# Mutating a nanobody against an anti-sigma factor antagonist

A site made of both strand and helix poses a mixed chemical problem. Exposed backbone groups need hydrogen-bond partners, nonpolar side chains favor burial, and charged groups resist losing their water unless something replaces it. The target here, an anti-sigma factor antagonist from Geodermatophilaceae, presented all of these to a nanobody binder. Every structure and binding effect described below was computed rather than measured.

Target sequence: MLFAVARGAVNGLPVLRVRGELDLSTVPLLAAYVDDALAPGPRSLVIDLTDTAFLDSSGARHLVHTAKRAAEAGTALQVVCPRGNVPVRLIIDLLELQRLVPVVESATLTDGEVGS

Starting nanobody, numbered sequentially rather than by an antibody scheme: QVQLVESGGGLVQPGGSLRLSCAASGFDFDYFSMNWVRQPPGKGLEWVSGIVGRSGYKTYADSVEGRFTIIRDNDKKMVYLQMTSLKTEDTAVYYCAKDDWVPMGKSGPAGPFDSEGQGTQVTVSS

Structure prediction before any mutation:
Amino acid sequence: MLFAVARGAVNGLPVLRVRGELDLSTVPLLAAYVDDALAPGPRSLVIDLTDTAFLDSSGARHLVHTAKRAAEAGTALQVVCPRGNVPVRLIIDLLELQRLVPVVESATLTDGEVGS
Amino acid sequence: QVQLVESGGGLVQPGGSLRLSCAASGFDFDYFSMNWVRQPPGKGLEWVSGIVGRSGYKTYADSVEGRFTIIRDNDKKMVYLQMTSLKTEDTAVYYCAKDDWVPMGKSGPAGPFDSEGQGTQVTVSS
Repeated sequence: MLFAVARGAVNGLPVLRVRGELDLSTVPLLAAYVDDALAPGPRSLVIDLTDTAFLDSSGARHLVHTAKRAAEAGTALQVVCPRGNVPVRLIIDLLELQRLVPVVESATLTDGEVGS
Repeated sequence: QVQLVESGGGLVQPGGSLRLSCAASGFDFDYFSMNWVRQPPGKGLEWVSGIVGRSGYKTYADSVEGRFTIIRDNDKKMVYLQMTSLKTEDTAVYYCAKDDWVPMGKSGPAGPFDSEGQGTQVTVSS
């Protein structure tokens, strides 16, 4: 599967959608999008893993690093991983990533903290 | 209205060089990532290279890495593709694309894009 990142928005707030495998070789593209998204100082940022096929320890480390950068900038970060994305959800659980990064099932529903 | 106009194609010998240009209008160019895609004779569209918005991070298909360079000029609203060491396999119609997605890696685009221009023909033959 071809790795790709897309910039979008929900209610004017930046969303970065990630497709393919997020690993050491592909992190630099996501990092470039994160740099652009954080530069204007948004209130929130979503990294959407709905279409992400795989996540390894390098990808997870980058998400932790991104969460720290967002917090220092005053940006509320959420990582979206729907229940249906079983391969990535299993890795998130195995690495206990939710202890270090806010992982949610959806950013567009009744989770009002993202849509403020 | 979004407009993308490609130019700079032509006939070259293997090993030769060309520089393709894409003039963009009708959207906030600096904010969007841009891609080059190509359609070889009798084949579907194939992703070539992408460049992220303001950060300028560049990506290349494996088949062109080291030979092609993508360049953007946000002031002039232009994207370029500098092609060197051209091969007969590079023969195609080349299009620039405004796309929400920027790929990385070995294969063509996974999502749809709108090909609004006529493209520019590159023919590499001896």

In the starting model, binder residues W101 to M104 ran along a target strand, pairing with the backbone of target F3 and V5. Binder V52, R54, S55 and Y57 faced the target helix that carries L29, A32, Y33 and D36.

## Y31S

Replacing binder Y31 with serine was predicted to be tolerated, with little change either way. The tyrosine had rested against target R7, whereas serine made no lasting contact, which suggested that the ring contributed little. The starting design remained the current lead.

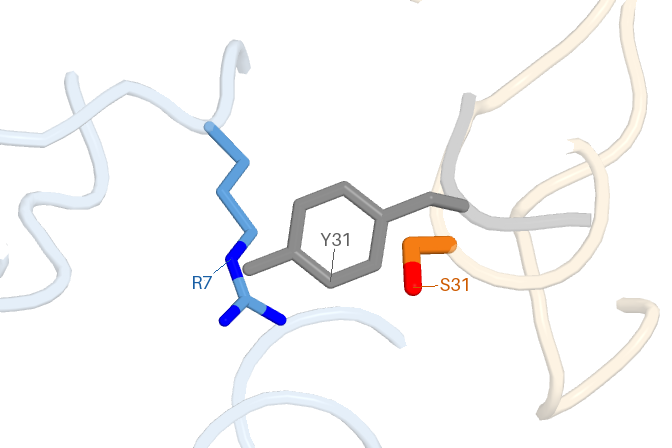
Binder mutation Y31S is shown beside target R7, with the old side chain in gray, the new one in orange and the target in blue. In every panel, a dashed line is a polar contact in that particular model; the text goes by what most predictions agree on, which may be fewer bonds.

## Y31S/F32S

The double mutation Y31S/F32S was expected to help, and this mutant became the current lead. Binder Y31 had lain against target R7 and binder F32 had only grazed it, while neither serine held a steady contact. Because Y31S alone had been neutral, the gain pointed to F32S, at least alongside S31. The contacts did not explain the benefit.

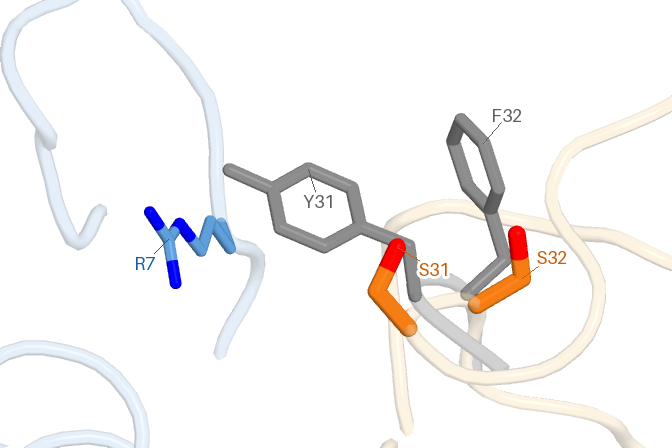
Binder mutations Y31S/F32S are shown with target R7.

## W101E

With W101E added, the nanobody was more likely to bind, by the model. Tryptophan had spread across target A4, V5, A6, R17 and R19. Glutamate still touched target A4 and A6 and formed a salt bridge with R19. Elsewhere, target R7 gained a hydrogen bond to the backbone of binder S31, along with packing and a salt bridge from binder D100. A carboxylate plausibly suited this arginine-rich surface better than a bulky indole did. The mutation was carried forward with both serines.

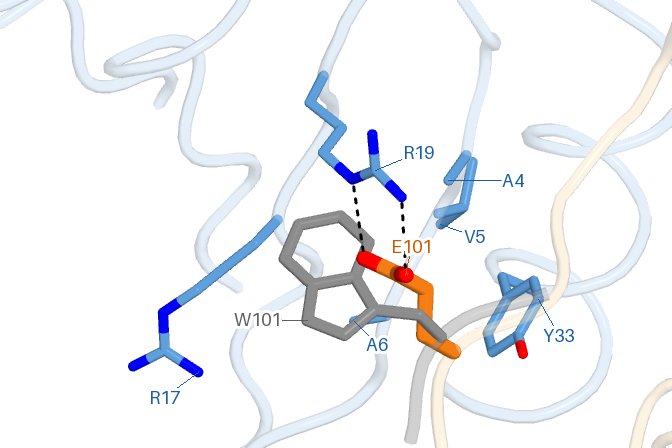
Binder mutation W101E is shown with target A4, V5, A6, R17, R19 and Y33.

## S55R

S55R was predicted to be severely damaging and was not kept. Binder S55 had sat against target A32 and hydrogen-bonded to target D36 through both backbone and side chain. Arginine instead formed a salt bridge with target D35. An ion pair on a protein surface competes with water, and this one apparently could not repay the loss of the serine's close fit.

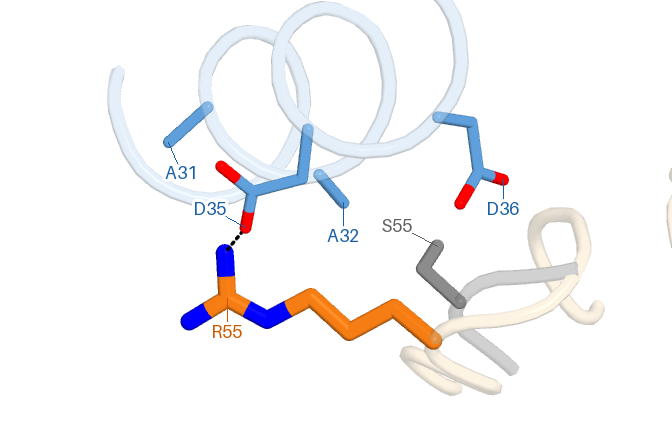
Binder mutation S55R is shown with target A31, A32, D35 and D36.

## V102I/P109Y

The V102I/P109Y mutant was less likely to bind than the current lead, by the model, and was set aside. Isoleucine preserved the valine's backbone pairing with target V5 and its packing against target L29 and Y33, but lost the backbone hydrogen bond to Y33. At binder position 109, proline had made no stable contact and tyrosine merely brushed target L2. The lost bond may have mattered, although neither mutation was tested alone.

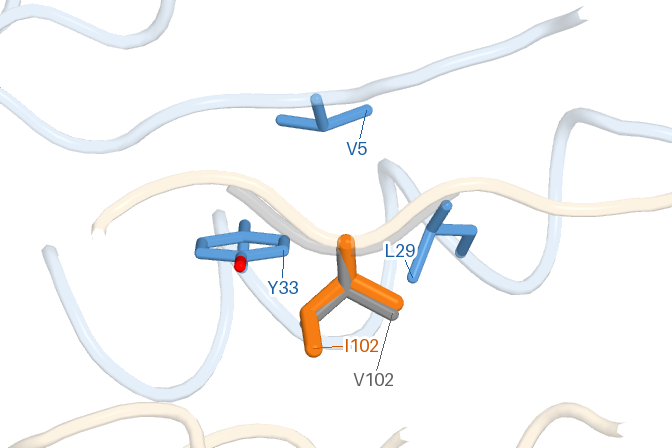
Binder mutation V102I is shown with target V5, L29 and Y33.

## M104Y

M104Y was expected to hurt badly, so methionine stayed. Binder M104 had paired with the backbone of target F3 while its side chain nestled among target F3, T26 and L29. The tyrosine mutant could not be placed reliably on the target, leaving no new contacts to interpret. A reasonable inference was that flexible methionine fitted a space that a rigid, polar-tipped ring could not.

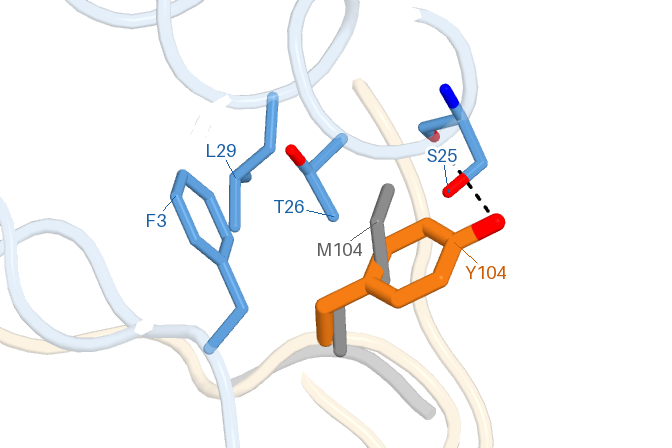
Binder mutation M104Y is shown with target F3, S25, T26 and L29.

## S31L/S55T

Together, S31L and S55T were predicted to be highly damaging, and both were dropped. In the current lead, the backbone of binder S31 bonded to target R7, and binder S55 engaged target A32 and D36. The mutant yielded no trustworthy arrangement of the complex. Threonine's extra methyl group might have crowded the helix, but the leucine could equally have been responsible.

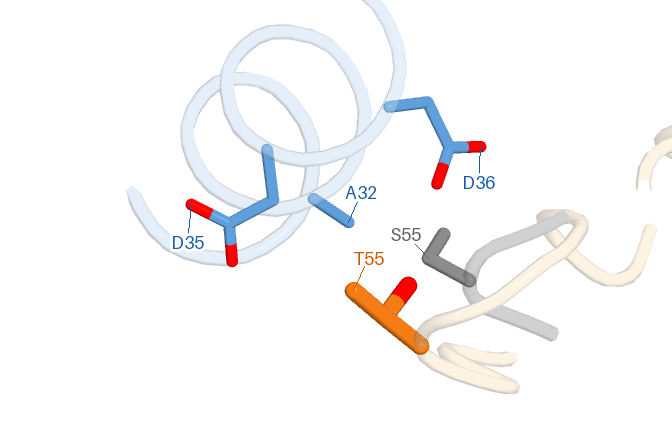
Binder mutation S55T is shown with target A32, D35 and D36.

## S33P

S33P was predicted to be strongly advantageous. Binder S33 had hydrogen-bonded to target Y33; proline gave up that bond and laid its ring against target R7 and Y33. The backbone of binder G53 also gained a hydrogen bond to target D36. Proline offers nonpolar surface and restricts backbone motion, so it may have both improved the packing and steadied the neighboring loop. The current lead now carried Y31S/F32S/S33P/W101E.

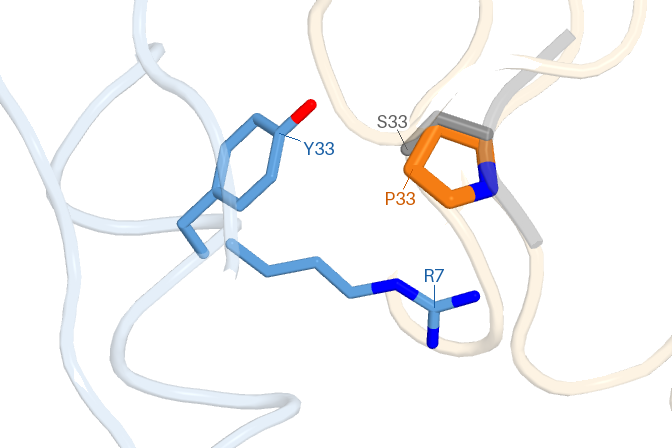
Binder mutation S33P is shown with target R7 and Y33.

## P103I

By the model, P103I left the nanobody far less likely to bind, and it was rejected. Both proline and isoleucine leaned on target L2, so the local contact did not explain the result. Farther away, binder S32 gained a hydrogen bond to target R7, while binder G53 lost its bond to target D36. Proline's contribution may have been to hold the loop's shape between the strand-pairing binder residues V102 and M104.

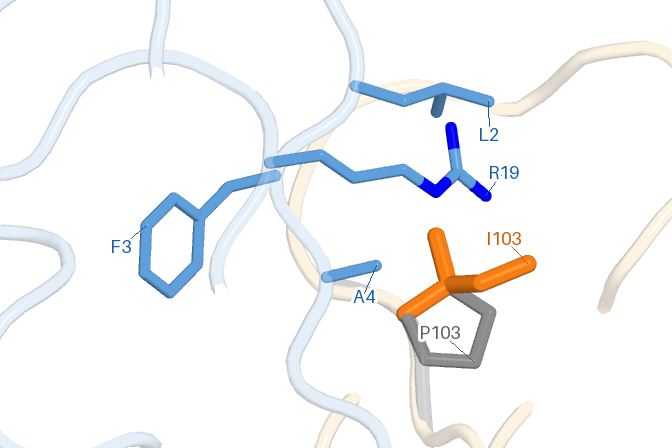
Binder mutation P103I is shown with target L2, F3, A4 and R19.

## D100E

Lengthening binder D100 to glutamate was predicted to be roughly neutral, and the current lead kept aspartate. Either residue paired with the backbone of target R7, packed against it, formed a salt bridge with it, and made a backbone hydrogen bond to target Y33. Binder P33 lost its contact with target R7 at no evident cost. The position appeared to accept an acidic side chain of either length.

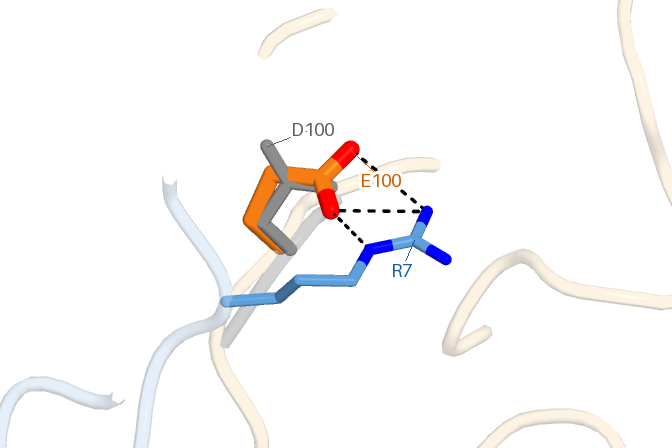
Binder mutation D100E is shown with target R7.

## G53Y

G53Y was expected to hurt and was not adopted. Glycine had bonded to target D36 through its backbone. Tyrosine hydrogen-bonded to target R7 and pressed against R7 and D36, while binder R54 gained contact with target D36 and A39. However, binder S55 lost its side-chain hydrogen bonds to target A32 and D36, and binder P33 parted from target R7. The added bulk seemed to disturb interactions worth more than those it created.

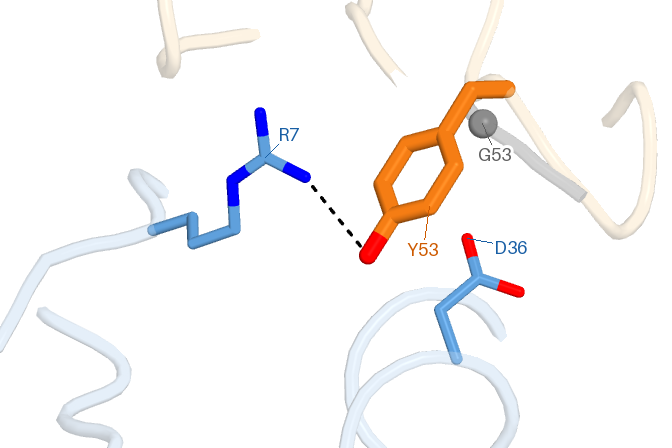
Binder mutation G53Y is shown with target R7 and D36.

## S55Y

The model rated the S55Y mutant much less likely to bind, and serine was retained. Binder S55 had hydrogen-bonded to the backbone of target A32 and to target D36. Tyrosine lay against target D35 and D36 without those bonds. New contacts from binder S32 to target R7 and from binder R54 to target A39 did not compensate. As with arginine, a large side chain apparently could not reproduce the serine's short-range bonding.

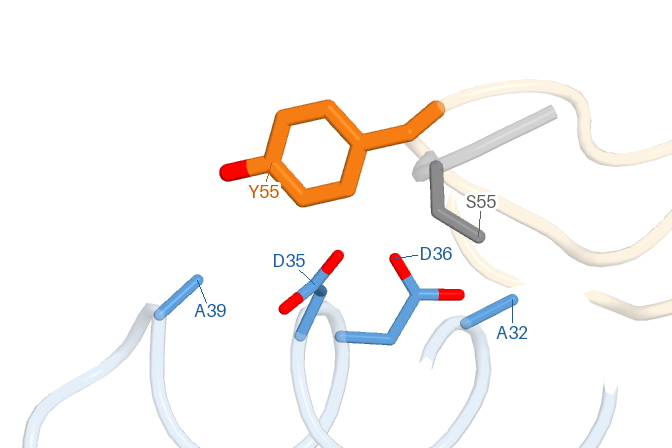
Binder mutation S55Y is shown with target A32, D35, D36 and A39.

## S31D/E101V

S31D/E101V was predicted to be very damaging, leaving the current lead unchanged. At binder position 31, aspartate kept the backbone hydrogen bond to target R7 but lost the one made by the serine side chain. At binder position 101, valine touched only target A6, giving up target A4 and the salt bridge with R19. Losing that charge pair was a plausible cause, although the two mutations were not separated.

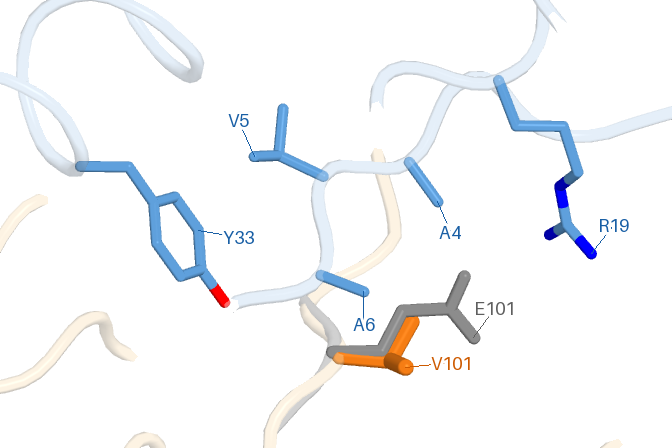
Binder mutation E101V is shown with target A4, V5, A6, R19 and Y33.

## V102D/P103E

The acidic pair V102D/P103E was expected to hurt greatly and was discarded. Binder V102 had covered target L29 and Y33, and binder P103 had touched target L2. In the mutant, the nanobody shifted so that its D102 formed a salt bridge with target R7 and its E103 with target R19.

The strand pairing slipped as well: binder M104 replaced V102 opposite target V5, and binder E101 replaced D100 opposite target R7. Binder P33 lost contact with target R7, and binder S55 lost its bond to target A32. The new charges found partners, but seemingly at the expense of nonpolar packing and the original alignment.

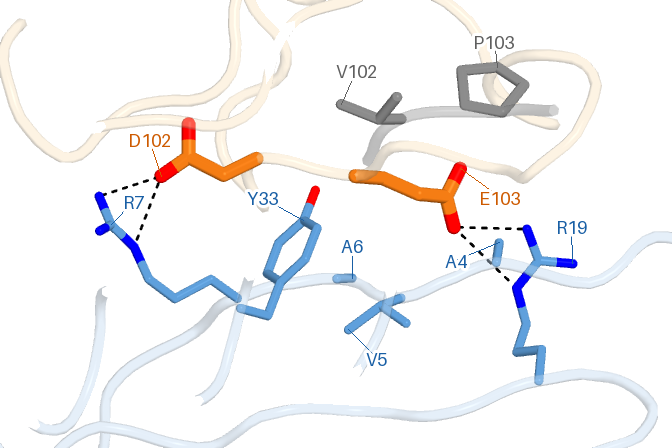
Binder mutations V102D/P103E are shown with target A4, V5, A6, R7, R19 and Y33, with the old binder superimposed on the new pose.

## G53R

Arginine in place of binder G53 made binding far less likely, by the model, so glycine remained. The backbone hydrogen bond to target D36 gave way to a glancing contact. As with G53Y, binder R54 settled against target D36 and A39, while binder S55 lost its side-chain bonds to target A32 and D36. The repeated pattern suggested that this loop depended on glycine's small size or backbone freedom.

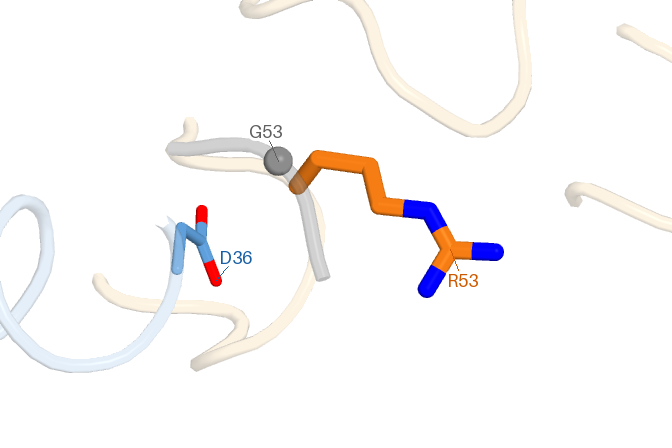
Binder mutation G53R is shown with target D36.

## V52M

V52M was predicted to do severe damage and was not carried forward. Binder V52 had fitted against target A32 and Y33, whereas the methionine mutant had no dependable modelled position on the target. A longer side chain may have held the loop away from the helix, though there were no reliable contacts to confirm this.

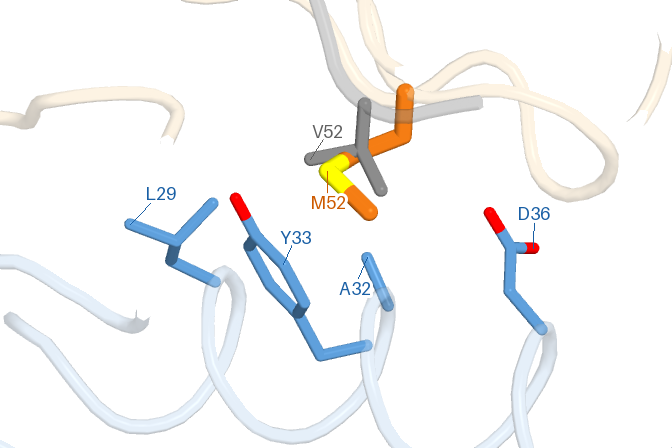
Binder mutation V52M is shown with target L29, A32, Y33 and D36.

## R54T/Y57H

The combination R54T/Y57H was expected to hurt, and the current lead stood. Threonine kept the backbone hydrogen bond that arginine had made to target D36, and histidine covered target P28, L29 and A32 as tyrosine had. Binder G53, however, lost its bond to target D36. A subtle change in loop shape or poorer packing by the smaller ring could have contributed, but neither mutation could be singled out.

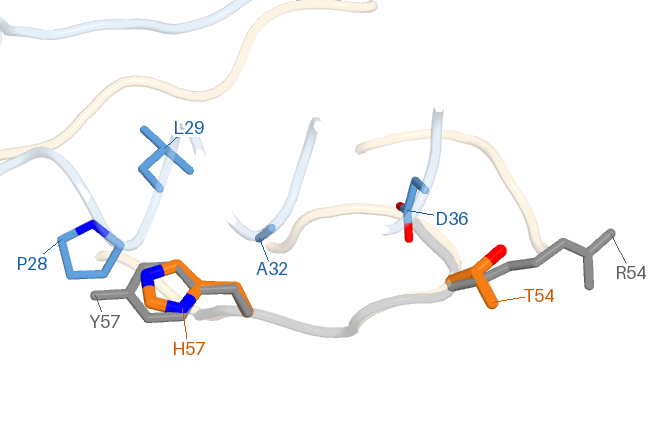
Binder mutations R54T/Y57H are shown with target P28, L29, A32 and D36.

## The final design and what the target favors

The best design overall was Y31S/F32S/S33P/W101E. Its interface was predicted with confidence, and the model rated it far more likely to bind than the starting nanobody.

Final sequence: QVQLVESGGGLVQPGGSLRLSCAASGFDFDSSPMNWVRQPPGKGLEWVSGIVGRSGYKTYADSVEGRFTIIRDNDKKMVYLQMTSLKTEDTAVYYCAKDDEVPMGKSGPAGPFDSEGQGTQVTVSS

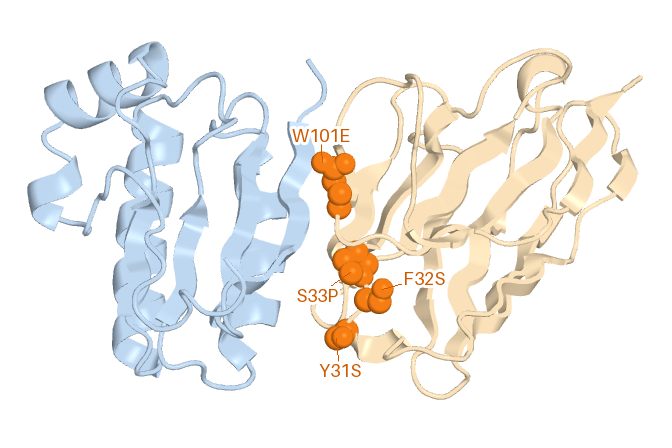
The whole final complex is shown with the target in pale blue, the binder in pale orange and the side chains that differ from the start as orange spheres.

Along the target strand, the predictions favored a binder loop that paired backbone to backbone and ran from acidic to nonpolar. Binder position 100 accepted aspartate or glutamate opposite target R7, and position 101 favored glutamate opposite target R19. Binder V102, P103 and M104 then covered the largely nonpolar patch formed by target L2, F3, T26, L29 and Y33.

Along the helix, the predictions favored compact binder residues: valine at 52, glycine at 53 and serine at 55, with the latter two hydrogen-bonding to target D36. Binder Y57 covered target P28, L29 and A32. Proline was preferred at binder position 33, against target R7 and Y33, and serines at binder positions 31 and 32 fared better than the aromatic pair.

The changes to avoid, by the model, were larger side chains at binder positions 52, 53 and 55, isoleucine at 103, tyrosine at 104, and paired acids at 102 and 103. New salt bridges accompanied a predicted gain when the surrounding fit was preserved, but did not rescue mutants that lost the hydrogen bonds to the helix or shifted the strand pairing.